# Side-chain changes in an antibody Fv against a KTSC domain protein

The target is a bacterial KTSC domain-containing protein, possibly a single domain of it. Its binding site spans several strands, the adjoining loops and a little helix.

Target sequence: MKRRPVSSSSLASVGYDEPTSTLEIEFTSGSVYQYFDVPAEVYSDLMSASCLGRFFSRRVRGRYRYLPL

Starting antibody Fv: VH: EVQLLESGGGVVQPGGSLRLSCAASGFTFRNYNMNWVRQAPGRGLEWVSAIDALSDATYYADSVKGRFTISRDNSKNTLYLQMNSLRAEDTAVYYCAKPGDFPGGRPGDHMLGYWGQGTLVTVSS VL: DIVMTQSPLSLPVTPGEPASISCRSSQSVQTKGGINYFDWYLQKPGQSPQLLIYLASKRYSGVPDRFSGSGSGTDFTLKISRVEAEDVGVYYCMQSYRYTYTFGQGTRLEIK

This is the structural model for those sequences.
Amino acid sequence: MKRRPVSSSSLASVGYDEPTSTLEIEFTSGSVYQYFDVPAEVYSDLMSASCLGRFFSRRVRGRYRYLPL
Amino acid sequence: EVQLLESGGGVVQPGGSLRLSCAASGFTFRNYNMNWVRQAPGRGLEWVSAIDALSDATYYADSVKGRFTISRDNSKNTLYLQMNSLRAEDTAVYYCAKPGDFPGGRPGDHMLGYWGQGTLVTVSS
Amino acid sequence: DIVMTQSPLSLPVTPGEPASISCRSSQSVQTKGGINYFDWYLQKPGQSPQLLIYLASKRYSGVPDRFSGSGSGTDFTLKISRVEAEDVGVYYCMQSYRYTYTFGQGTRLEIK
């Protein structure tokens, strides 16, 4: 999945595939995870957040099924 | 090596309460969702409850919602199940279960890769 | 709740022969991207359950390659290519697509 670089202390890049509702996050640690059945509005809100790491922790982490890559 | 040890089972009257504990070792406890699964004597498996590692969100089977409370103490590597208003149909062996790891050792979130030996709860008058 | 229905409920098998167990879910347990949150477990006599297959088709660590899982969406199958005496027990399917997680009613595999 193609990802866009982001400015965050914990997230390095973020991608989203709307047909599959899959959010892909590369963390600054180098780990990459896919999150499934994520609504497009959650992705939009993440990319618009003033603090992406805090948004991820509050609205994504622990809320969606995931797999590491 | 992963170890899960349930305790706190026993005999209790209908309407009574018990608190189950699951002592965990051999893994970074705070990184894993934790689950309770039960099995009535001679019967199949029934998922009871889960607690998320990161969000502290809790989930319950409809059969126990409002009566059971799952919790965890990460400083003690211990999972708990507070069971109130117990009924005869709650009689079962209660297992503590931990997700397995994905290849490469990353924490899984769903598949129940490790199970304790179970603790028996008997609810009878 | 997502209901998981196993077939058959009792499965007598001659050692060395194949066995097949089906499980159907009342709703899809597959993500839009095609990931199936579906597992198979074995409970041997007198033991705690053990994970065999996760994500419909992936063998968990230490599981012999005679066990294989297949299927998607609502229809899943566990196959044992050559049944051994140690495979006796009750097999359960489970969905972990969404809370509440739910198990099938179990399939008792016996040596005849």

Numbering is sequential along each chain. Binder residues are marked heavy or light, and all others belong to the target. Initially, the light chain meets target T20, S21, F36, D37, R65 and L67, while the heavy chain meets V32, R61 and the stretch from R65 to L69.

Every structure and every shift in binding described here is computed, not measured. Each variant is made from, and compared with, the parent sequence, meaning the best design so far.

1. Are heavy D109E and light Y37F tolerated without loss of affinity? Yes, and predicted affinity even improves greatly. Heavy E109, in CDR-H3, still rests against target Y66 but lacks the aspartate's salt bridge to R65. Light F37, in CDR-L1, keeps F36 and R65 and adds L67, which light I35 releases. Dropping the tyrosine hydroxyl may suit this largely nonpolar patch, although neither change is tested alone. Both are carried forward.

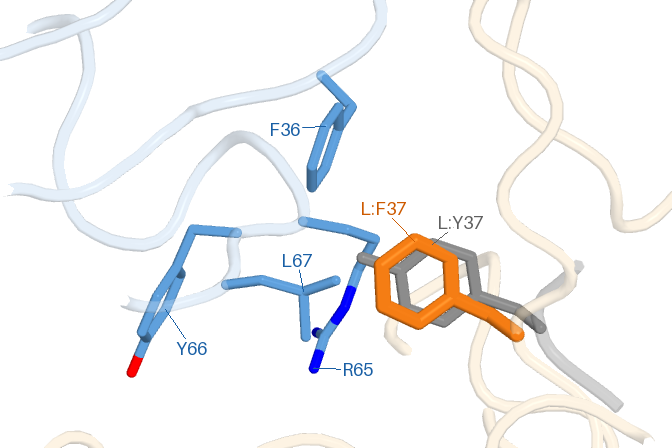
Light Y37F is shown with the old side chain in gray, the new one in orange, and target F36, R65, Y66 and L67 in blue. These views use one predicted model apiece and draw its polar contacts as dashes; some don't hold up in repeat predictions, and the text doesn't count them.

2. Would the heavy P107I variant hurt the binder's grip on the target? No, predicted binding holds about steady. The CDR-H3 proline only grazes target P68, and isoleucine merely brushes Y33 and P68, while light Y101 stops packing against R65. This position seems peripheral, and the parent sequence stays.

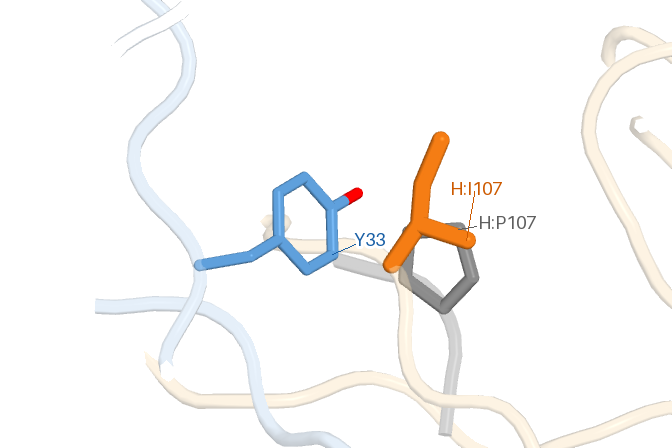
Heavy P107I is shown beside target Y33.

3. Could light G33Q and light Y97R cost the binder some of its grip? Yes, the modelled grip loosens sharply. Light Q33 lies against target T20 and T22, where glycine hardly reaches T20, and light R97 in CDR-L3 replaces a hydrogen bond to D37 with a salt bridge. However, light K32 loses its hydrogen bonds to S21 and D37, and light T31 leaves D37. The new contacts may come at the price of disturbing CDR-L1.

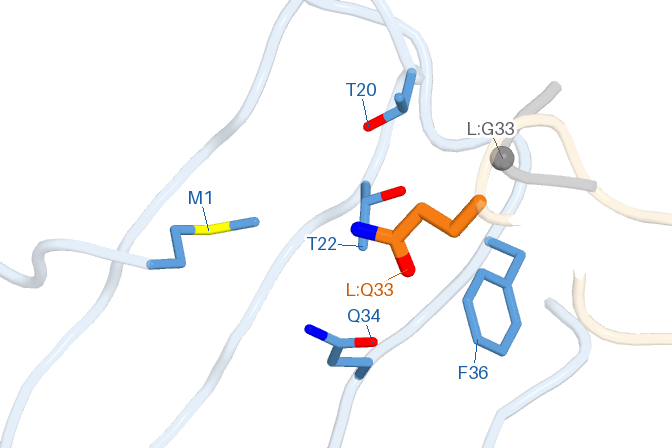
Light G33Q is shown with target M1, T20, T22, Q34 and F36.

4. Can the binder take heavy R106M and light F37D without losing affinity? No, much of its predicted affinity is lost. In the parent sequence, heavy R106 lies along target P68 and L69 and hydrogen-bonds to the L69 backbone, while light F37 covers F36, R65 and L67. The variant cannot be placed reliably, so its contacts are unknown. Methionine cannot donate that hydrogen bond, and aspartate would bring charge to a nonpolar patch, so either could contribute.

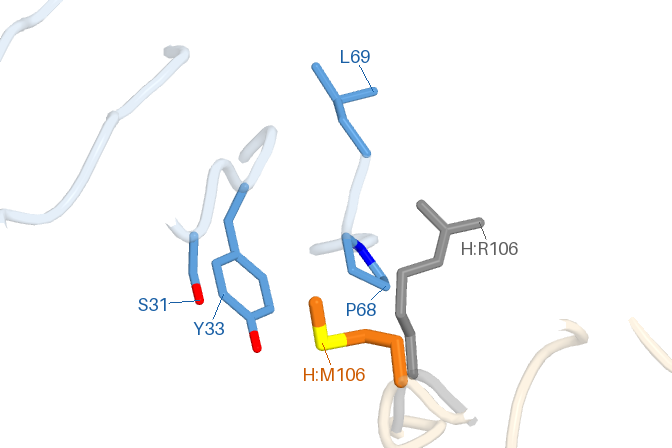
Heavy R106M, overlaid on the parent's pose, is shown with target S31, Y33, P68 and L69.

5. Would heavy H110T with light G33T hurt the binder's grip? Yes, the pair is predicted to weaken binding. Heavy H110 skims target R65 and L67, and threonine skims only R65. Light T33 settles against T20 and light I35 regains L67, but light T31 again loses D37. That repeated loss suggests that glutamine and threonine at light position 33 both shift the loop.

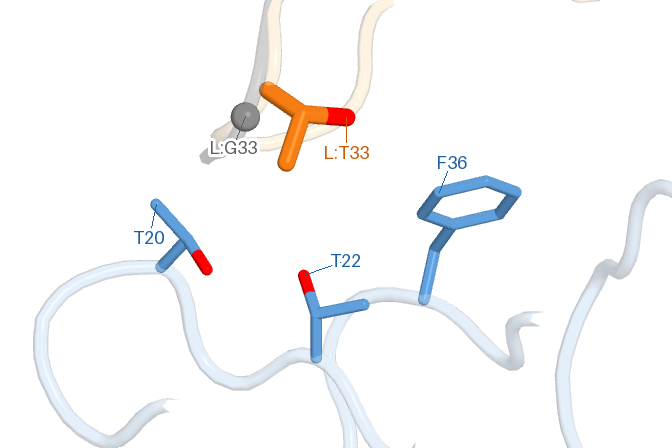
Light G33T is shown with target T20, T22 and F36.

6. Could heavy A57I cost the binder some of its hold? No, the computed hold tightens greatly. Alanine at this CDR-H2 position has no lasting target contact, whereas isoleucine reaches R61, and neighbouring heavy D56 gains a salt bridge to the same arginine. The larger side chain plausibly supports the arginine's hydrocarbon stem. This single change joins the parent sequence.

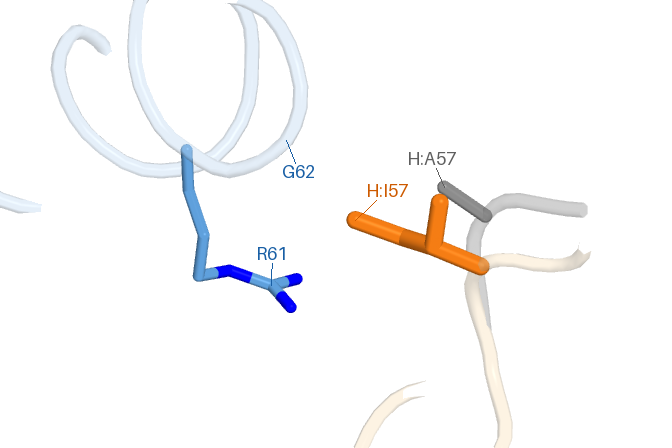
Heavy A57I is shown with target R61 and G62.

7. Is light Y101D tolerated without loss of affinity? No, predicted affinity falls. The CDR-L3 tyrosine's hydrogen bond to target R65 becomes a salt bridge, and heavy E109 and light Y97 also gain polar contacts with R65. These gains do not explain the result. Perhaps stripping water from two carboxylates around one arginine costs more than the pairing returns.

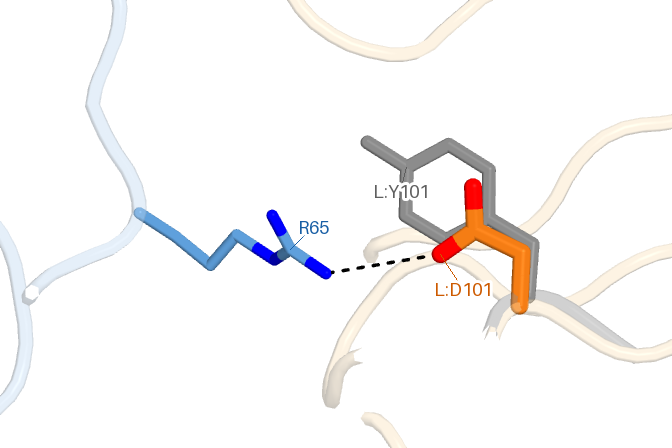
Light Y101D is shown beside target R65.

8. Would heavy N33D with heavy E109Y hurt the binder's grip? Yes, binding is expected to weaken. Heavy position 33, in CDR-H1, only brushes target Y66 either way. Heavy Y109 keeps Y66, adds packing with Y33 and P68, and hydrogen-bonds to Y33. Meanwhile heavy R106 loses P68 and its bond to the L69 backbone, so the ring may be displacing a useful neighbour.

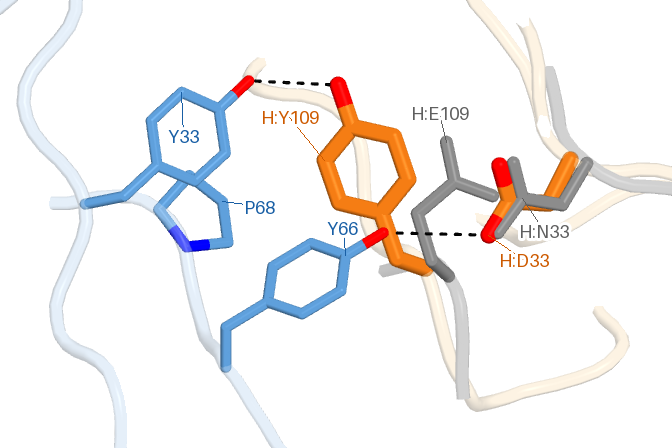
Heavy E109Y and heavy N33D are shown with target Y33, Y66 and P68.

9. Could heavy H110G and light Y97R cost the binder some grip? Yes, the predicted grip loosens greatly. Heavy position 110 remains at the fringe of target R65. Light R97 again trades a hydrogen bond for a salt bridge to D37, and light Y101 loses its hydrogen bond to R65, although heavy E109 and light S96 gain contacts there. Both variants containing light Y97R fare badly, which casts suspicion on it without isolating it.

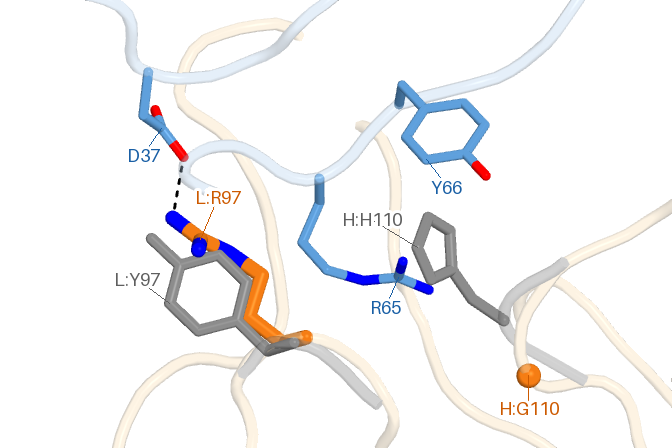
Light Y97R and heavy H110G are shown with target D37, R65 and Y66.

10. Are light I35Y and light R98E tolerated with affinity intact? No, computed affinity drops. Light Y35 covers target F36 and L67 just as isoleucine does. Light E98 bonds to R65 through its backbone, where arginine makes only glancing contact. Elsewhere, heavy I57 moves from R61 to G62, and heavy E109 pairs with R65. The contacts offer no clear cause.

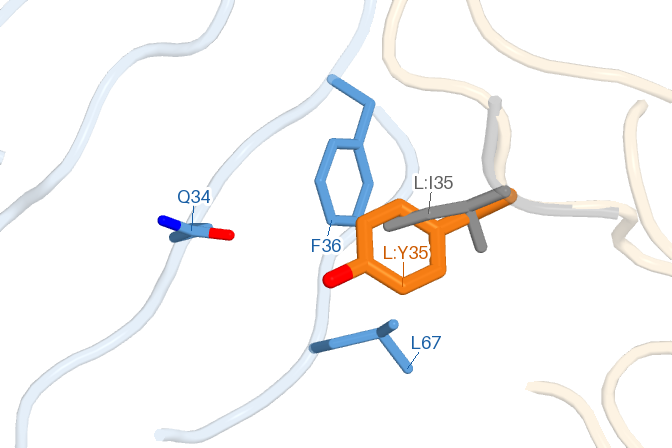
Light I35Y is shown with target Q34, F36 and L67.

11. Would heavy D52I with light G33A hurt the binder's grip? No, the pair is predicted to improve it. Heavy position 52 gives up a salt bridge to target R61 and packs against G62. Heavy D56 also releases R61, heavy I57 shifts to G62 and R63, and heavy E109 gains a salt bridge to R65. Light A33 sets its methyl group against F36. Close nonpolar fit may outweigh the lost charge pairs, though the credit cannot be divided. Both changes are carried forward.

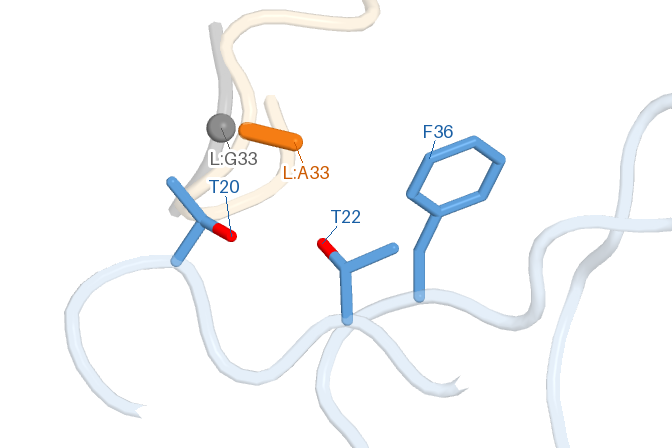
Light G33A is shown with target T20, T22 and F36.

12. Could light F37I and light Y97H cost the binder some of its hold? Yes, the modelled hold loosens. Light I37 retains target R65 but misses F36 and L67, and light H97 loses the tyrosine's hydrogen bond to D37. Light Y99 also loses its bond to the Y64 backbone. Both replacements may be too short to do the work of the original side chains.

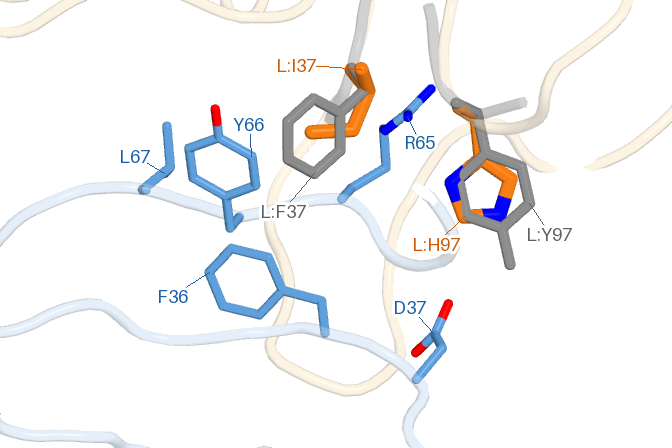
Light F37I and light Y97H are shown with target F36, D37, R65, Y66 and L67.

13. Are heavy I52T and light L55W tolerated without loss of affinity? No, predicted affinity declines. Heavy T52 loses target G62 and finds no stable partner. Light W55, in CDR-L2, still meets L67, but heavy F102 and light F37 both lose that residue. Lost packing or crowding by tryptophan probably outweighs the polar contacts gained elsewhere, including a restored salt bridge from heavy D56 to R61.

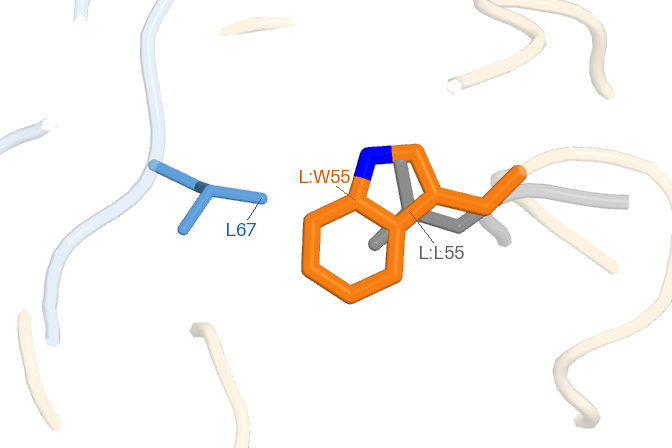
Light L55W is shown beside target L67.

14. Would light K32Y with light Y99S hurt the binder's grip? Yes, binding is predicted to weaken greatly. Light Y32 preserves the lysine's contact with target T20 and its backbone bond to D37, and adds packing with S21 and D37. Light Y99, however, spans G62 through R65 and hydrogen-bonds to the Y64 backbone, while serine scarcely reaches R65. Losing that broad CDR-L3 contact is the likelier cause.

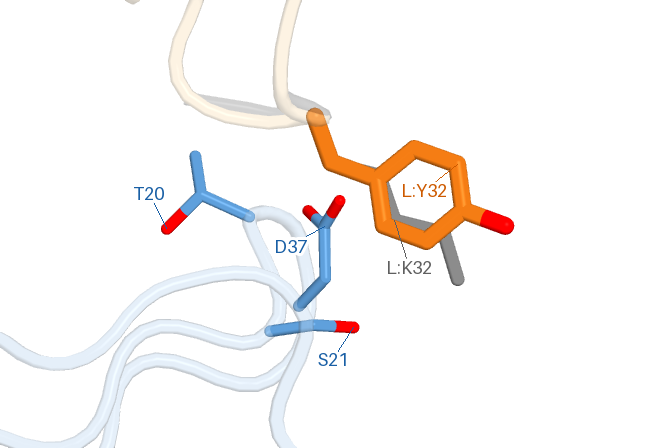
Light K32Y is shown with target T20, S21 and D37.

15. Could heavy I57Q and light I35W cost the binder some grip? No, the computed grip stays about as before. Heavy Q57 exchanges packing against target G62 and R63 for a hydrogen bond to R63, and light W35 keeps F36 and L67. New heavy-chain contacts with R61 and R65 may help balance the exchange. The parent sequence is retained.

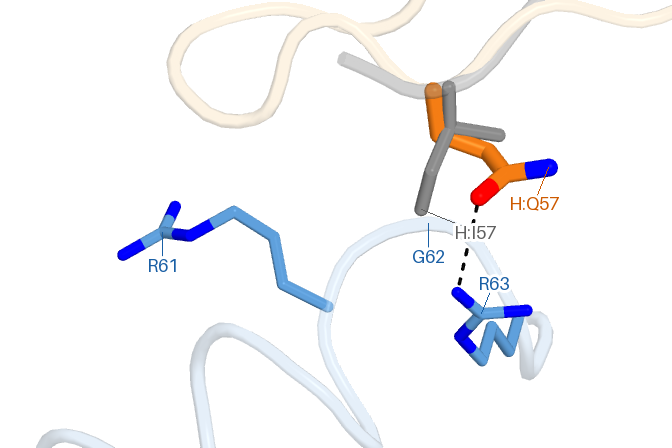
Heavy I57Q is shown with target R61, G62 and R63.

16. Are heavy L54M and heavy I57T tolerated without loss of affinity? Yes, with predicted affinity essentially unchanged. Methionine lies against target R61 as leucine does, while threonine only skims R61, G62 and R63. Firm packing at heavy position 57 thus appears dispensable here, perhaps because heavy I52 now covers the same loop. Neither change is kept.

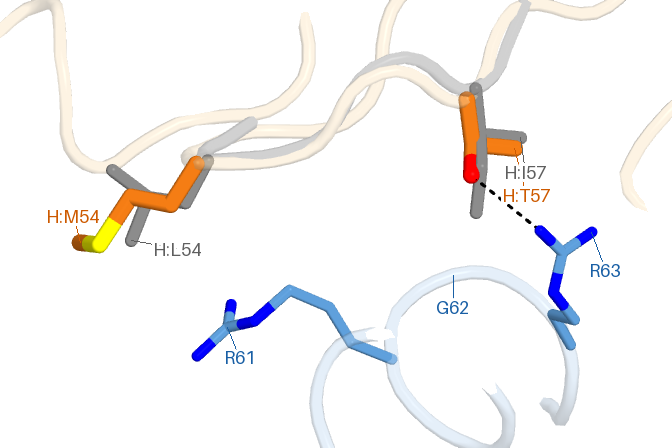
Heavy I57T and heavy L54M are shown with target R61, G62 and R63.

17. Would light K32H with light F37Q hurt the binder's grip? Yes, far weaker binding is expected. In the parent sequence, light K32 meets target T20 and D37, and light F37 spans F36, R65 and L67. No dependable bound arrangement emerges for the variant, so its contacts cannot be compared. As in variant 4, a polar residue replaces light F37, which hints that the ring matters, though each case includes a second change.

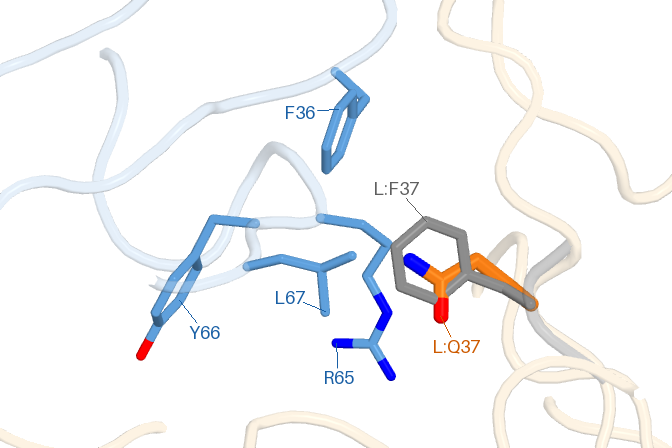
Light F37Q, overlaid on the parent's pose, is shown with target F36, R65, Y66 and L67.

18. Could light T31R and light Y101W cost the binder some of its hold? Yes, the predicted hold loosens sharply. Light R31 gains a salt bridge to target D37, but gives up F36 and brings positive charge close to R65. Light W101 loses the tyrosine's packing and hydrogen bond with R65. Heavy I57 and heavy Y59 also lose G62, and light K32 loses its bond to D37. Repulsion and a poorly fitting ring may both contribute.

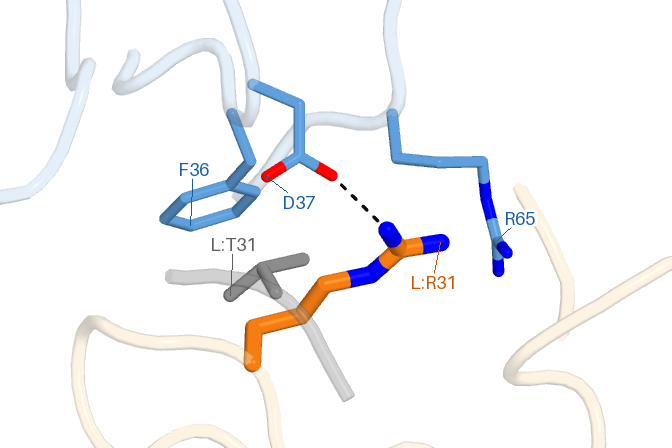
Light T31R is shown with target F36, D37 and R65.

The best design overall is variant 11, which is predicted to bind far better than the start and has a confidently modelled interface. It carries heavy D52I, A57I and D109E together with light G33A and Y37F.

Final sequence: VH: EVQLLESGGGVVQPGGSLRLSCAASGFTFRNYNMNWVRQAPGRGLEWVSAIIALSDITYYADSVKGRFTISRDNSKNTLYLQMNSLRAEDTAVYYCAKPGDFPGGRPGEHMLGYWGQGTLVTVSS VL: DIVMTQSPLSLPVTPGEPASISCRSSQSVQTKAGINFFDWYLQKPGQSPQLLIYLASKRYSGVPDRFSGSGSGTDFTLKISRVEAEDVGVYYCMQSYRYTYTFGQGTRLEIK

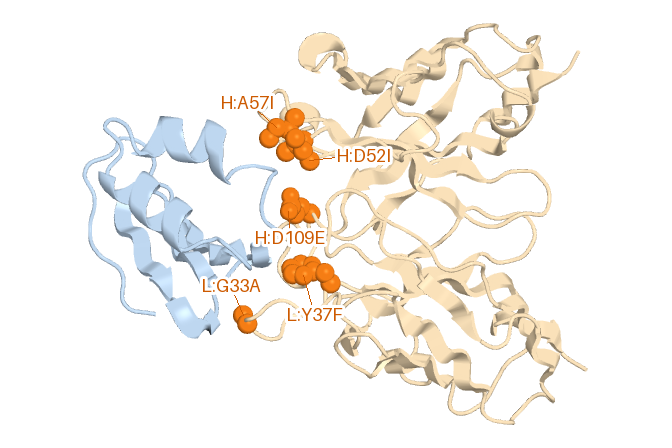
The final complex is shown with the target in pale blue, the binder in pale orange, and side chains that differ from the start as orange spheres.

Against this target, the predictions favor closely fitted nonpolar cover over F36 and L67: phenylalanine at light 37, a small alanine at light 33, isoleucine at light 35 and leucine at light 55. Around target D37 and R65, they favor tyrosines at light 97, 99 and 101, which supply hydrogen bonds and, at the latter two positions, ring packing. The target loop from R61 to R63 appears to suit isoleucine at heavy 52 and something larger than alanine at heavy 57, where glutamine and threonine also serve in the final setting. Heavy E109 and heavy R106 complete the interface along R65 to L69.

The predictions disfavor polar or shorter replacements for light F37, arginine at light 31 or 97, loss of those CDR-L3 tyrosines, and bulky residues that displace their neighbours' contacts. Most of these preferences are inferred from paired changes. An added salt bridge is no assurance of better predicted binding, so each new contact should be weighed against the packing and hydrogen bonds it disturbs.